# Nanobody mutants against a META domain protein

The target is a META domain-containing protein from Aestuariicella.

Target sequence: MARQIIPTTCLLALVLGGGCTMKDDAQSAQTLSGVWHVDYIEGRGVIDNSPAHYQFHADNQLSGHATCNQFSGAYSVEQGEITIGELATTRKMCPPALMEQEQRLLEALKRVKRWKTDNGLMYLFDANGAELFRGGPWNK

Starting nanobody, numbered sequentially along the chain: QVQLQESGGGLVQAGGSLRLSCAASGSTLRIITAGWYRQAPGKQREFVAISIDRITYYAGSVKGRFTISRDNAKNTVYLQMNSLEPEDTAVYYCNVDDPFDDYWGQGTQVTVSA

Folding the sequences together gives this model.
Amino acid sequence: MARQIIPTTCLLALVLGGGCTMKDDAQSAQTLSGVWHVDYIEGRGVIDNSPAHYQFHADNQLSGHATCNQFSGAYSVEQGEITIGELATTRKMCPPALMEQEQRLLEALKRVKRWKTDNGLMYLFDANGAELFRGGPWNK
Amino acid sequence: QVQLQESGGGLVQAGGSLRLSCAASGSTLRIITAGWYRQAPGKQREFVAISIDRITYYAGSVKGRFTISRDNAKNTVYLQMNSLEPEDTAVYYCNVDDPFDDYWGQGTQVTVSA
């Protein structure tokens, strides 16, 4: 009985170019955690005493309040980039000023790709780095 | 489990008044918005009054006649309806939001006769 041994040579390509740190591949999930008030939508201030807020949950669910209606949907994070799926909303009607803000909020939310926290504030950005949302922690 | 219970509906003559109440039971809510909506037969549910913190909003057809208020100690939302008109005839629904959940009552009938 002759056993054939097939030599498998694994080519190890040693690329000794610049050491990339893996820390920058994804921003810390801790910086995305928490419940955040919406103070600005695309640089425009929200209505007085606006209830708008959101939370990215650890179970890949996004939920919040869009000014009039509640919303929810799935999200994912890959290499520091957020992808927000289809959003479901409740369907009550509010005065025009509240509905207009809600529409701006929901449309901007669909474009969110990146985030940062700075001095206790959350910033959300589109793919081009334009600010979509800014706000502080939701206070109870 | 939160439940909303409306009361205070009924039949009233035009020009009369009613006060609707909406009591939350089951657990204590952290209410961020409270509102009243109404639906006449064959029509869509429409906004009547909303309270967000200390700011109130009213539908144009009820402004000056209706007042939304809250009693946080009783976990209750009110709608005072004055100078009632036949066009105010509808089922009235209470709506309350906490931070992530939306609650509705079962509705109370208001009928305003000429």

All structures and outcomes here are computed predictions, not experimental measurements.

## Mutant 1

What happens when the starting nanobody, the first reference, takes Tyr57→Ser in CDR2 and Asp102→Asn in CDR3?

Prediction: A large loss, with no reliable binding pose. In the reference, Tyr57 rests against the target's Pro95 and Leu98, while Asp102 meets its Thr90 and forms a salt bridge with its Lys92. Losing either the ring or the charge could be responsible.

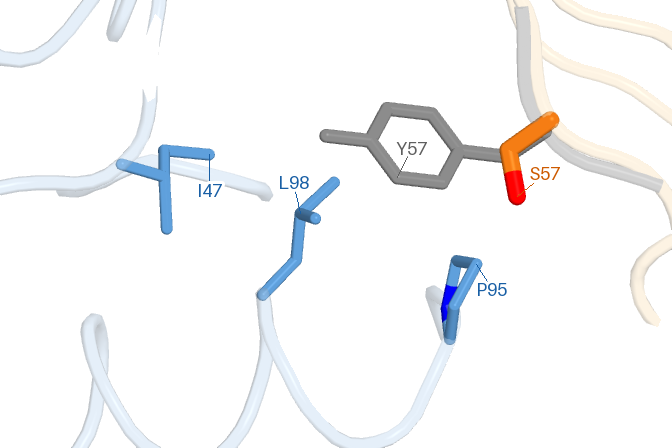
Tyr57→Ser overlaid on the reference pose, with the old side chain gray, the new one orange and target Ile47, Pro95 and Leu98 blue. In every panel, a dashed line is a polar contact in that particular model; the text follows the consensus of the predictions, so the two can differ.

## Mutant 2

How does Asp97→Pro in CDR3 affect binding?

Prediction: It is expected to hurt badly, and the model cannot place the nanobody with confidence. Asp97 hydrogen-bonds to the target's His65 and pairs with its positively charged Lys92. Proline can do neither, and it also constrains the backbone.

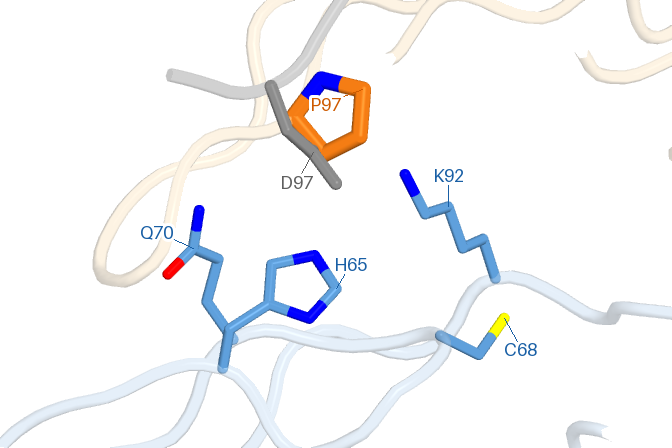
Asp97→Pro overlaid on the reference pose, with target His65, Gln70 and Lys92.

## Mutant 3

What follows from Arg30→Trp in CDR1 together with Phe100→Tyr in CDR3?

Prediction: Predicted affinity is about the same, and the reference stays. Trp30 still meets the target's Lys140 but gives up arginine's Trp138 contact and hydrogen bonds to the target backbone. Tyr100 leaves phenylalanine's patch around target Val35, His53 and Gln55 and only grazes Gln70. The old contacts seem dispensable, although the binder's Ile32 may compensate by reaching target Pro51.

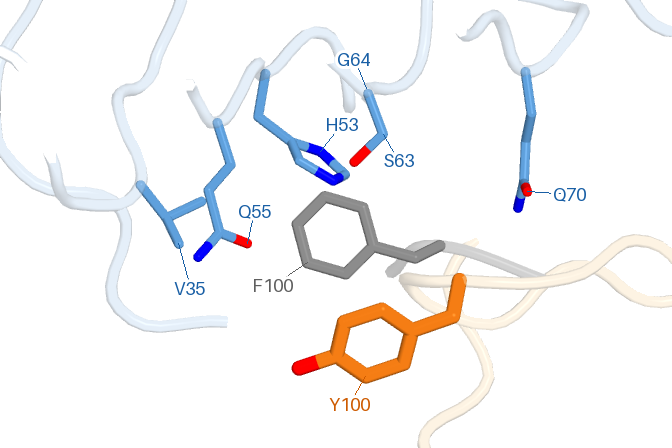
Phe100→Tyr with target Val35, His53, Gln55 and Gln70.

## Mutant 4

What does Ile50→Gly in CDR2 do?

Prediction: The predicted effect is strongly negative, with no dependable pose. Ile50 only brushes the target's Cys94 and Pro95, so direct contacts do not explain this. Its bulk may support the surrounding nanobody surface, which flexible glycine could unsettle.

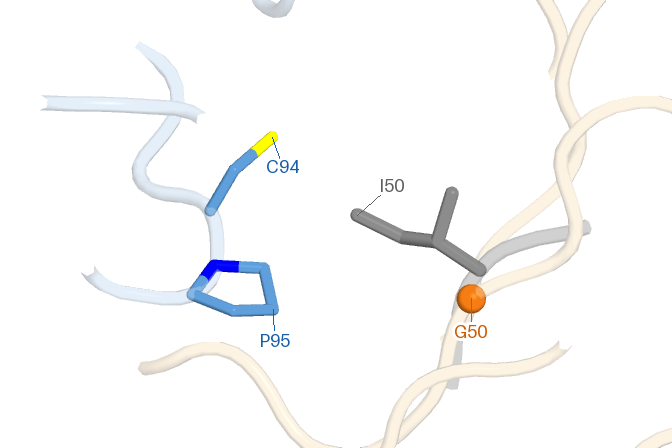
Ile50→Gly with target Cys94 and Pro95.

## Mutant 5

How does the nanobody fare with Asp97→Lys in CDR3?

Prediction: Predicted affinity is far lower, and no convincing complex emerges. The change puts a positive charge where aspartate engages the target's His65 and Lys92. Repulsion may contribute, but neutral proline also does badly, so losing the aspartate's interactions is the likelier common cause.

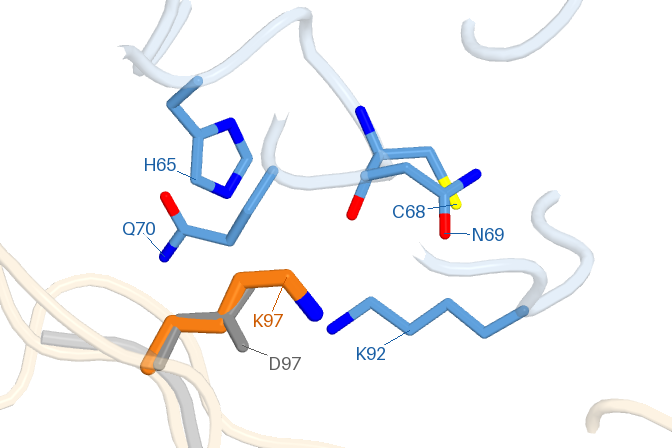
Asp97→Lys overlaid on the reference pose, with target His65, Gln70 and Lys92.

## Mutant 6

What is the effect of Asp53→Glu in CDR2 with Asp98→Asn in CDR3?

Prediction: A loss. The longer Glu53 still touches the target's Asn49 but no longer hydrogen-bonds to it, and Asn98 lacks the backbone hydrogen bond that Asp98 makes to target Gln70. The binder's Asn95 and Phe100 also shed contacts, suggesting that these conservative changes shift CDR3.

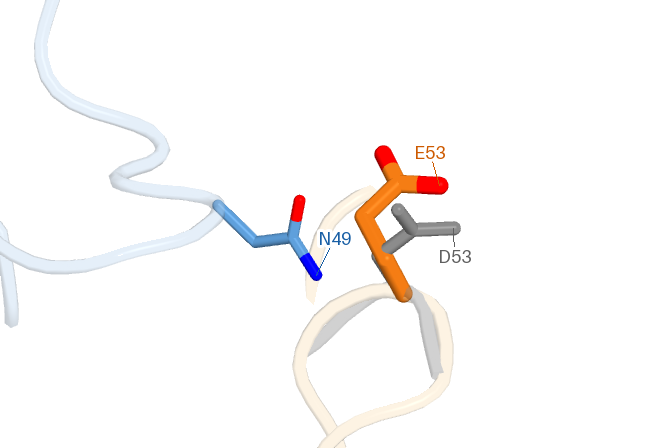
Asp53→Glu with target Asn49.

## Mutant 7

What if Thr33→Tyr in CDR1 joins Asp97→Glu, Pro99→Gln and Asp101→Ser in CDR3?

Prediction: The set is expected to hurt greatly, leaving the pose uncertain. In the reference, Thr33 touches the target's Pro51, and the backbones of Pro99 and Asp101 hydrogen-bond to its His53 and Gln70, respectively. Glu97 keeps the negative charge but may be too long to fit between target His65 and Lys92. No single change can be blamed.

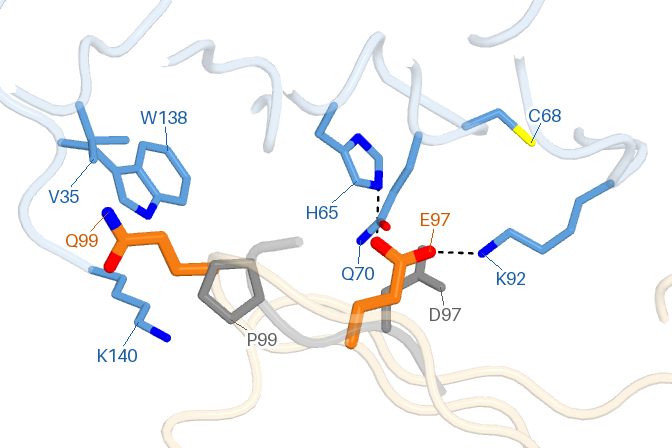
Asp97→Glu and Pro99→Gln with target Val35, His65, Lys92 and Trp138.

## Mutant 8

Does Ile52→Leu in CDR2 make a difference?

Prediction: A gain, and this mutant becomes the reference. Both side chains lie against the target's nonpolar Pro51 and Leu98, so the contacts alone do not explain it. Leucine branches farther from the backbone and may fit this patch more comfortably.

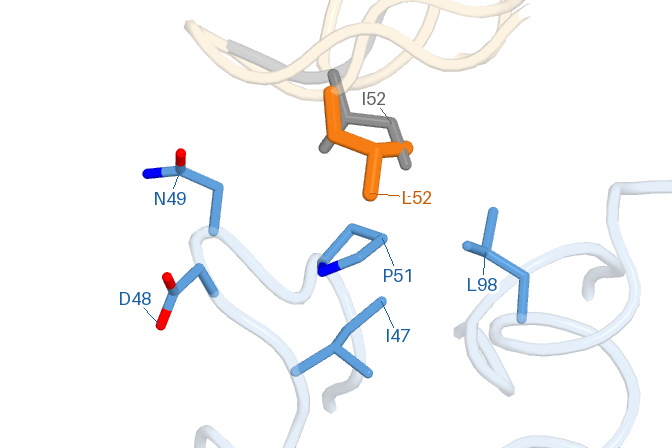
Ile52→Leu with target Asn49, Pro51 and Leu98.

## Mutant 9

With Leu52 in place, what does Ile32→Thr in CDR1 do?

Prediction: The predicted effect is negative. Ile32 sits against the rings of the target's His65 and Trp138, whereas the smaller, more polar threonine only skims Trp138. The binder's Ile50 gains contact with target Cys94, apparently too little to offset the lost packing.

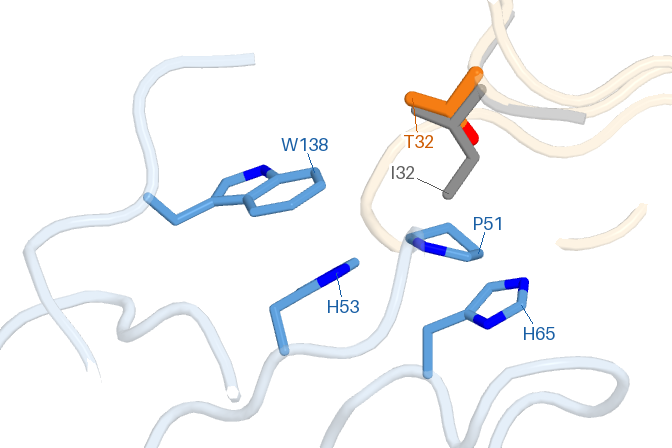
Ile32→Thr with target Pro51, His65 and Trp138.

## Mutant 10

How do Ile32→Asp in CDR1 and Asp53→His in CDR2 fare together?

Prediction: Predicted affinity is much lower. His53 keeps aspartate's contact with the target's Asn49, but Asp32 leaves target His65 and Trp138 and finds no lasting partner. The binder's Arg30 also loses its hydrogen bond to target Lys140, and Thr33 leaves target Pro51. A charge in place of isoleucine may loosen CDR1, though the changes are not separated.

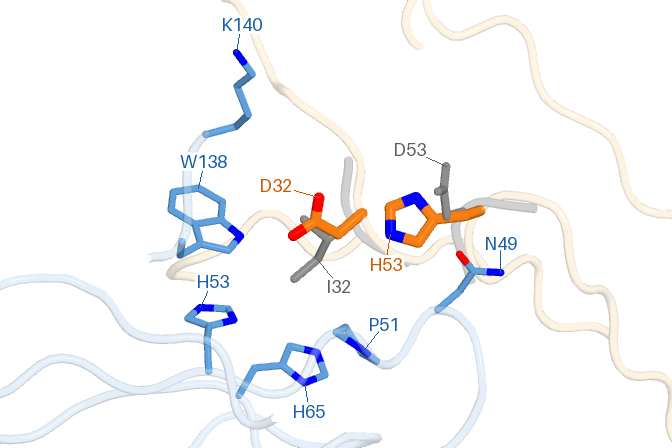
Ile32→Asp and Asp53→His with target Asn49, His65 and Trp138.

## Mutant 11

What comes of Ile55→Asp in CDR2 plus Pro99→Trp in CDR3?

Prediction: A large loss. Asp55 gains a hydrogen bond to the target's Asn49 but loses isoleucine's contact with its Asp48, possibly through like-charge repulsion. Trp99 keeps proline's contact with target Trp138 and adds Val35 and His53. CDR3 also forms new hydrogen bonds to target Gln70, while the binder's Thr33 leaves Pro51. Added contacts evidently do not guarantee a better prediction.

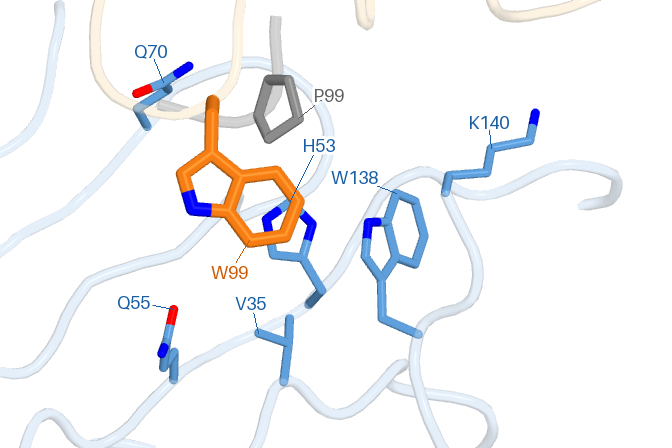
Pro99→Trp with target Val35, His53 and Trp138.

## Mutant 12

How does Tyr57→Lys in CDR2 combined with Asp97→Leu in CDR3 turn out?

Prediction: The pair is expected to hurt severely, and no trustworthy pose is found. Lysine replaces the ring lying on the target's Pro95 and Leu98, while leucine cannot make aspartate's polar bonds to its His65 and Lys92. The earlier single mutants suggest that losing Asp97 could suffice.

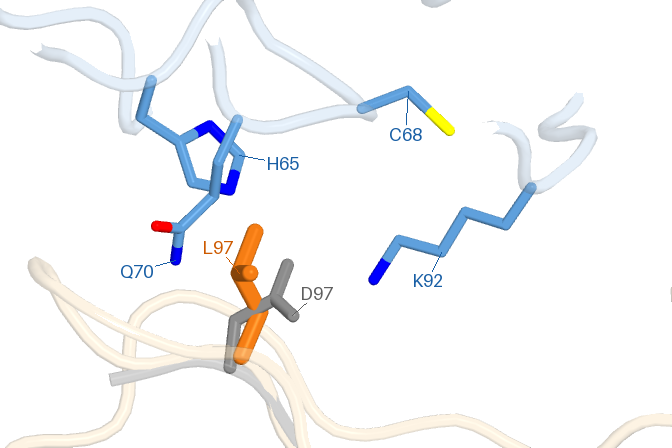
Asp97→Leu overlaid on the reference pose, with target His65, Gln70 and Lys92.

## Mutant 13

What happens with Arg30→Lys in CDR1, Leu52→Lys and Arg54→Asn in CDR2, and Asp102→Gly in CDR3?

Prediction: A large loss, with the binding mode unresolved. In the reference, Arg30 hydrogen-bonds to the backbone of the target's Lys140, while Arg54 and Asp102 touch the target only lightly. Putting a charge at position 52, against the target's nonpolar Pro51 and Leu98, is a plausible but unisolated cause.

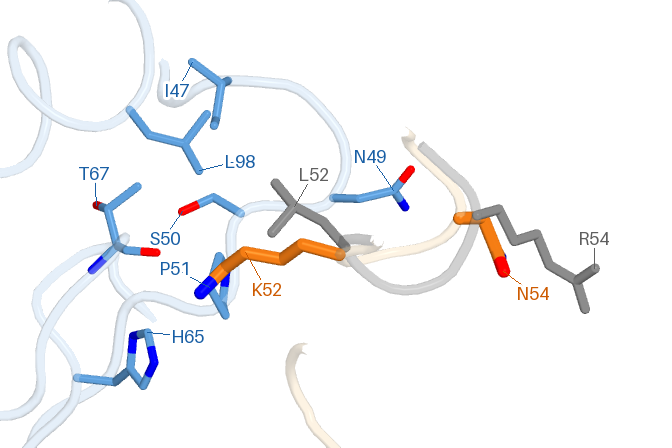
Leu52→Lys and Arg54→Asn overlaid on the reference pose, with target Asn49, Pro51 and Leu98.

## Mutant 14

What is the outcome of Ile55→Val in CDR2 with Pro99→Ile in CDR3?

Prediction: The pair is expected to help, and both changes enter the reference. Val55 keeps isoleucine's contacts with the target's Asp48 and Asn49 and adds a backbone hydrogen bond to Asn49. Ile99 trades proline's contact with target Trp138 for Val35 and His53, with a backbone hydrogen bond to His53. Either change may outweigh the binder's Ile32 losing touch with target His65.

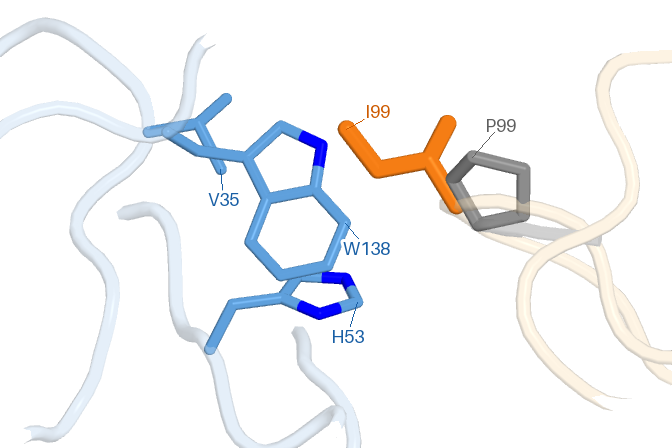
Pro99→Ile with target Val35, His53 and Trp138.

## Mutant 15

What do Ile32→Glu in CDR1 and Tyr57→Phe in CDR2 do to this reference?

Prediction: The predicted effect is strongly negative. Phe57 preserves tyrosine's contacts with the target's Pro95 and Leu98, while Glu32 keeps target Trp138 but loses Pro51. The binder's Val55 also loses its hydrogen bond to target Asn49. Suspicion falls on the charge at position 32, although the missing tyrosine hydroxyl may matter too.

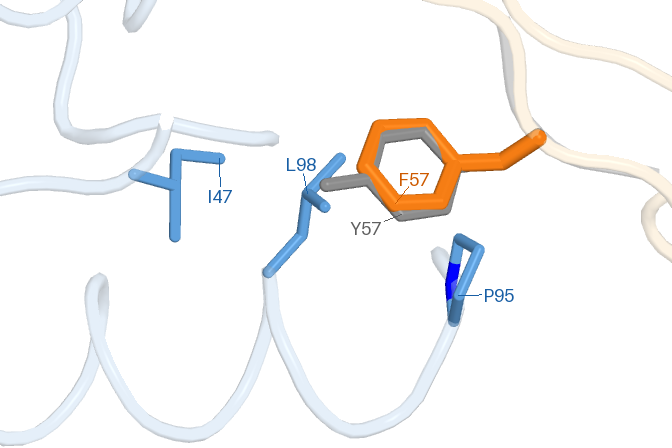
Tyr57→Phe with target Ile47, Pro95 and Leu98.

## Mutant 16

How do Ile32→Leu and Thr33→Ala in CDR1 combine with Ile99→Val and Asp101→Asn in CDR3?

Prediction: Predicted affinity is lower. Leu32 retains the target's Pro51 and Trp138, and Asn101 retains the backbone hydrogen bond to its Gln70. However, Ala33 loses threonine's contact with target Pro51, and Val99 holds target His53 but no longer reaches Val35. The shorter side chains may thin the packing.

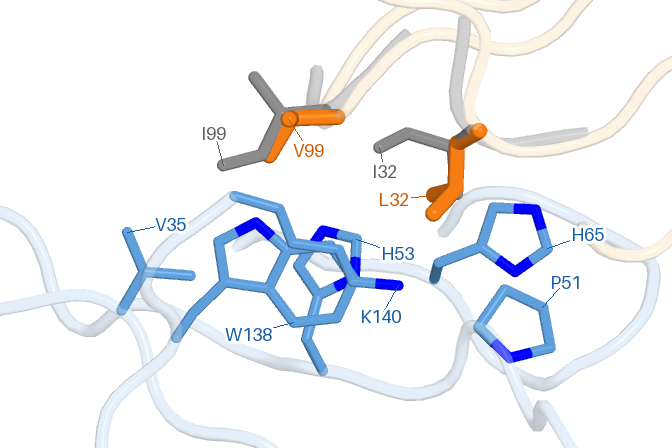
Ile99→Val and Ile32→Leu with target Val35, Pro51, His53 and Trp138.

## Mutant 17

What results from Arg30→Glu in CDR1 with Phe100→Gly, Asp101→Asn and Asp102→Glu in CDR3?

Prediction: A gain, and all four changes are carried forward. Glu30 meets the target's Lys140, a plausible charge match, whereas Arg30 has no stable partner in the reference. Gly100 replaces phenylalanine's glancing contacts with a backbone hydrogen bond to target Gln70, and Asn101 keeps its own. Glu102 retains target Thr90 but drops the salt bridge to Lys92, and the binder's Ile99 leaves target Val35 and His53. Glycine may let CDR3 settle against Gln70, but the credit cannot be divided.

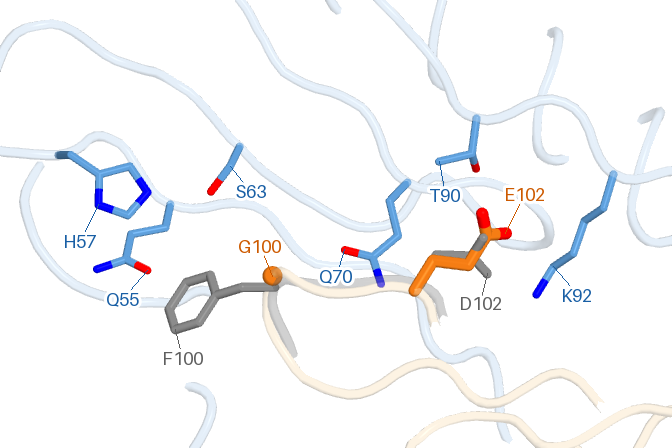
Asp102→Glu and Phe100→Gly with target Gln70, Thr90 and Lys92.

## Mutant 18

What effect do Glu30→Trp in CDR1 and Leu52→Arg in CDR2 have?

Prediction: A large loss, without a credible pose. Trp30 removes the acid beside the target's Lys140, and Arg52 brings a long, charged side chain to leucine's place against target Asn49, Pro51 and Leu98. Since Trp30 appears tolerated in mutant 3, Arg52 is the likelier cause.

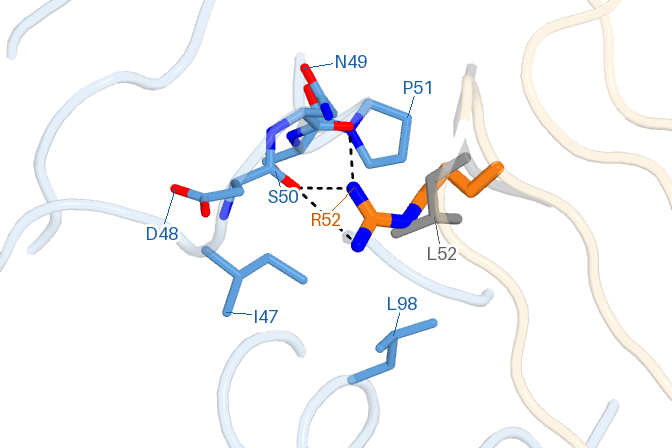
Leu52→Arg overlaid on the reference pose, with target Asn49, Pro51 and Leu98.

## The resulting design

Mutant 17 is the best overall, with a confidently modelled interface and a large predicted gain over the start. It carries Arg30→Glu, Ile52→Leu, Ile55→Val, Pro99→Ile, Phe100→Gly, Asp101→Asn and Asp102→Glu.

Final sequence: QVQLQESGGGLVQAGGSLRLSCAASGSTLEIITAGWYRQAPGKQREFVAISLDRVTYYAGSVKGRFTISRDNAKNTVYLQMNSLEPEDTAVYYCNVDDIGNEYWGQGTQVTVSA

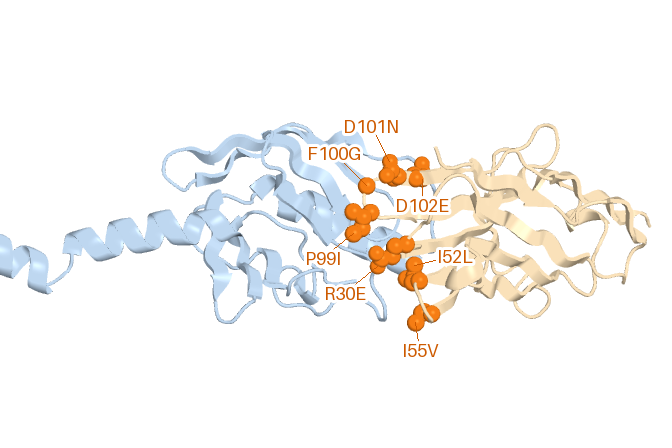
The final complex, with the target pale blue, the nanobody pale orange and the changed side chains as orange spheres.

## What this target wants

The predictions favor aspartate at binder position 97, facing the target's His65 and Lys92. The binder's Tyr37, Asn95 and Trp104 also surround Lys92, though none is varied here. The rest of CDR3 hydrogen-bonds to target Gln70 through the backbone at positions 98, 100 and 101, and seems to need neither a ring at 100 nor a salt bridge from 102.

They also favor nonpolar packing over the target's Pro51, Pro95, Leu98 and Trp138, supplied by the binder's Ile32, Ile50, Leu52, Tyr57 and Ile99, with Thr33 and Phe47 alongside. Beside target Asp48 and Asn49, the small, uncharged Val55 is favored, although it is tested only together with Ile99.

The changes to avoid are replacing Asp97, stripping Ile50 to glycine and making position 32 polar. Positive charge at 52 and negative charge at 55 also look unfavorable, though that evidence comes only from combined changes.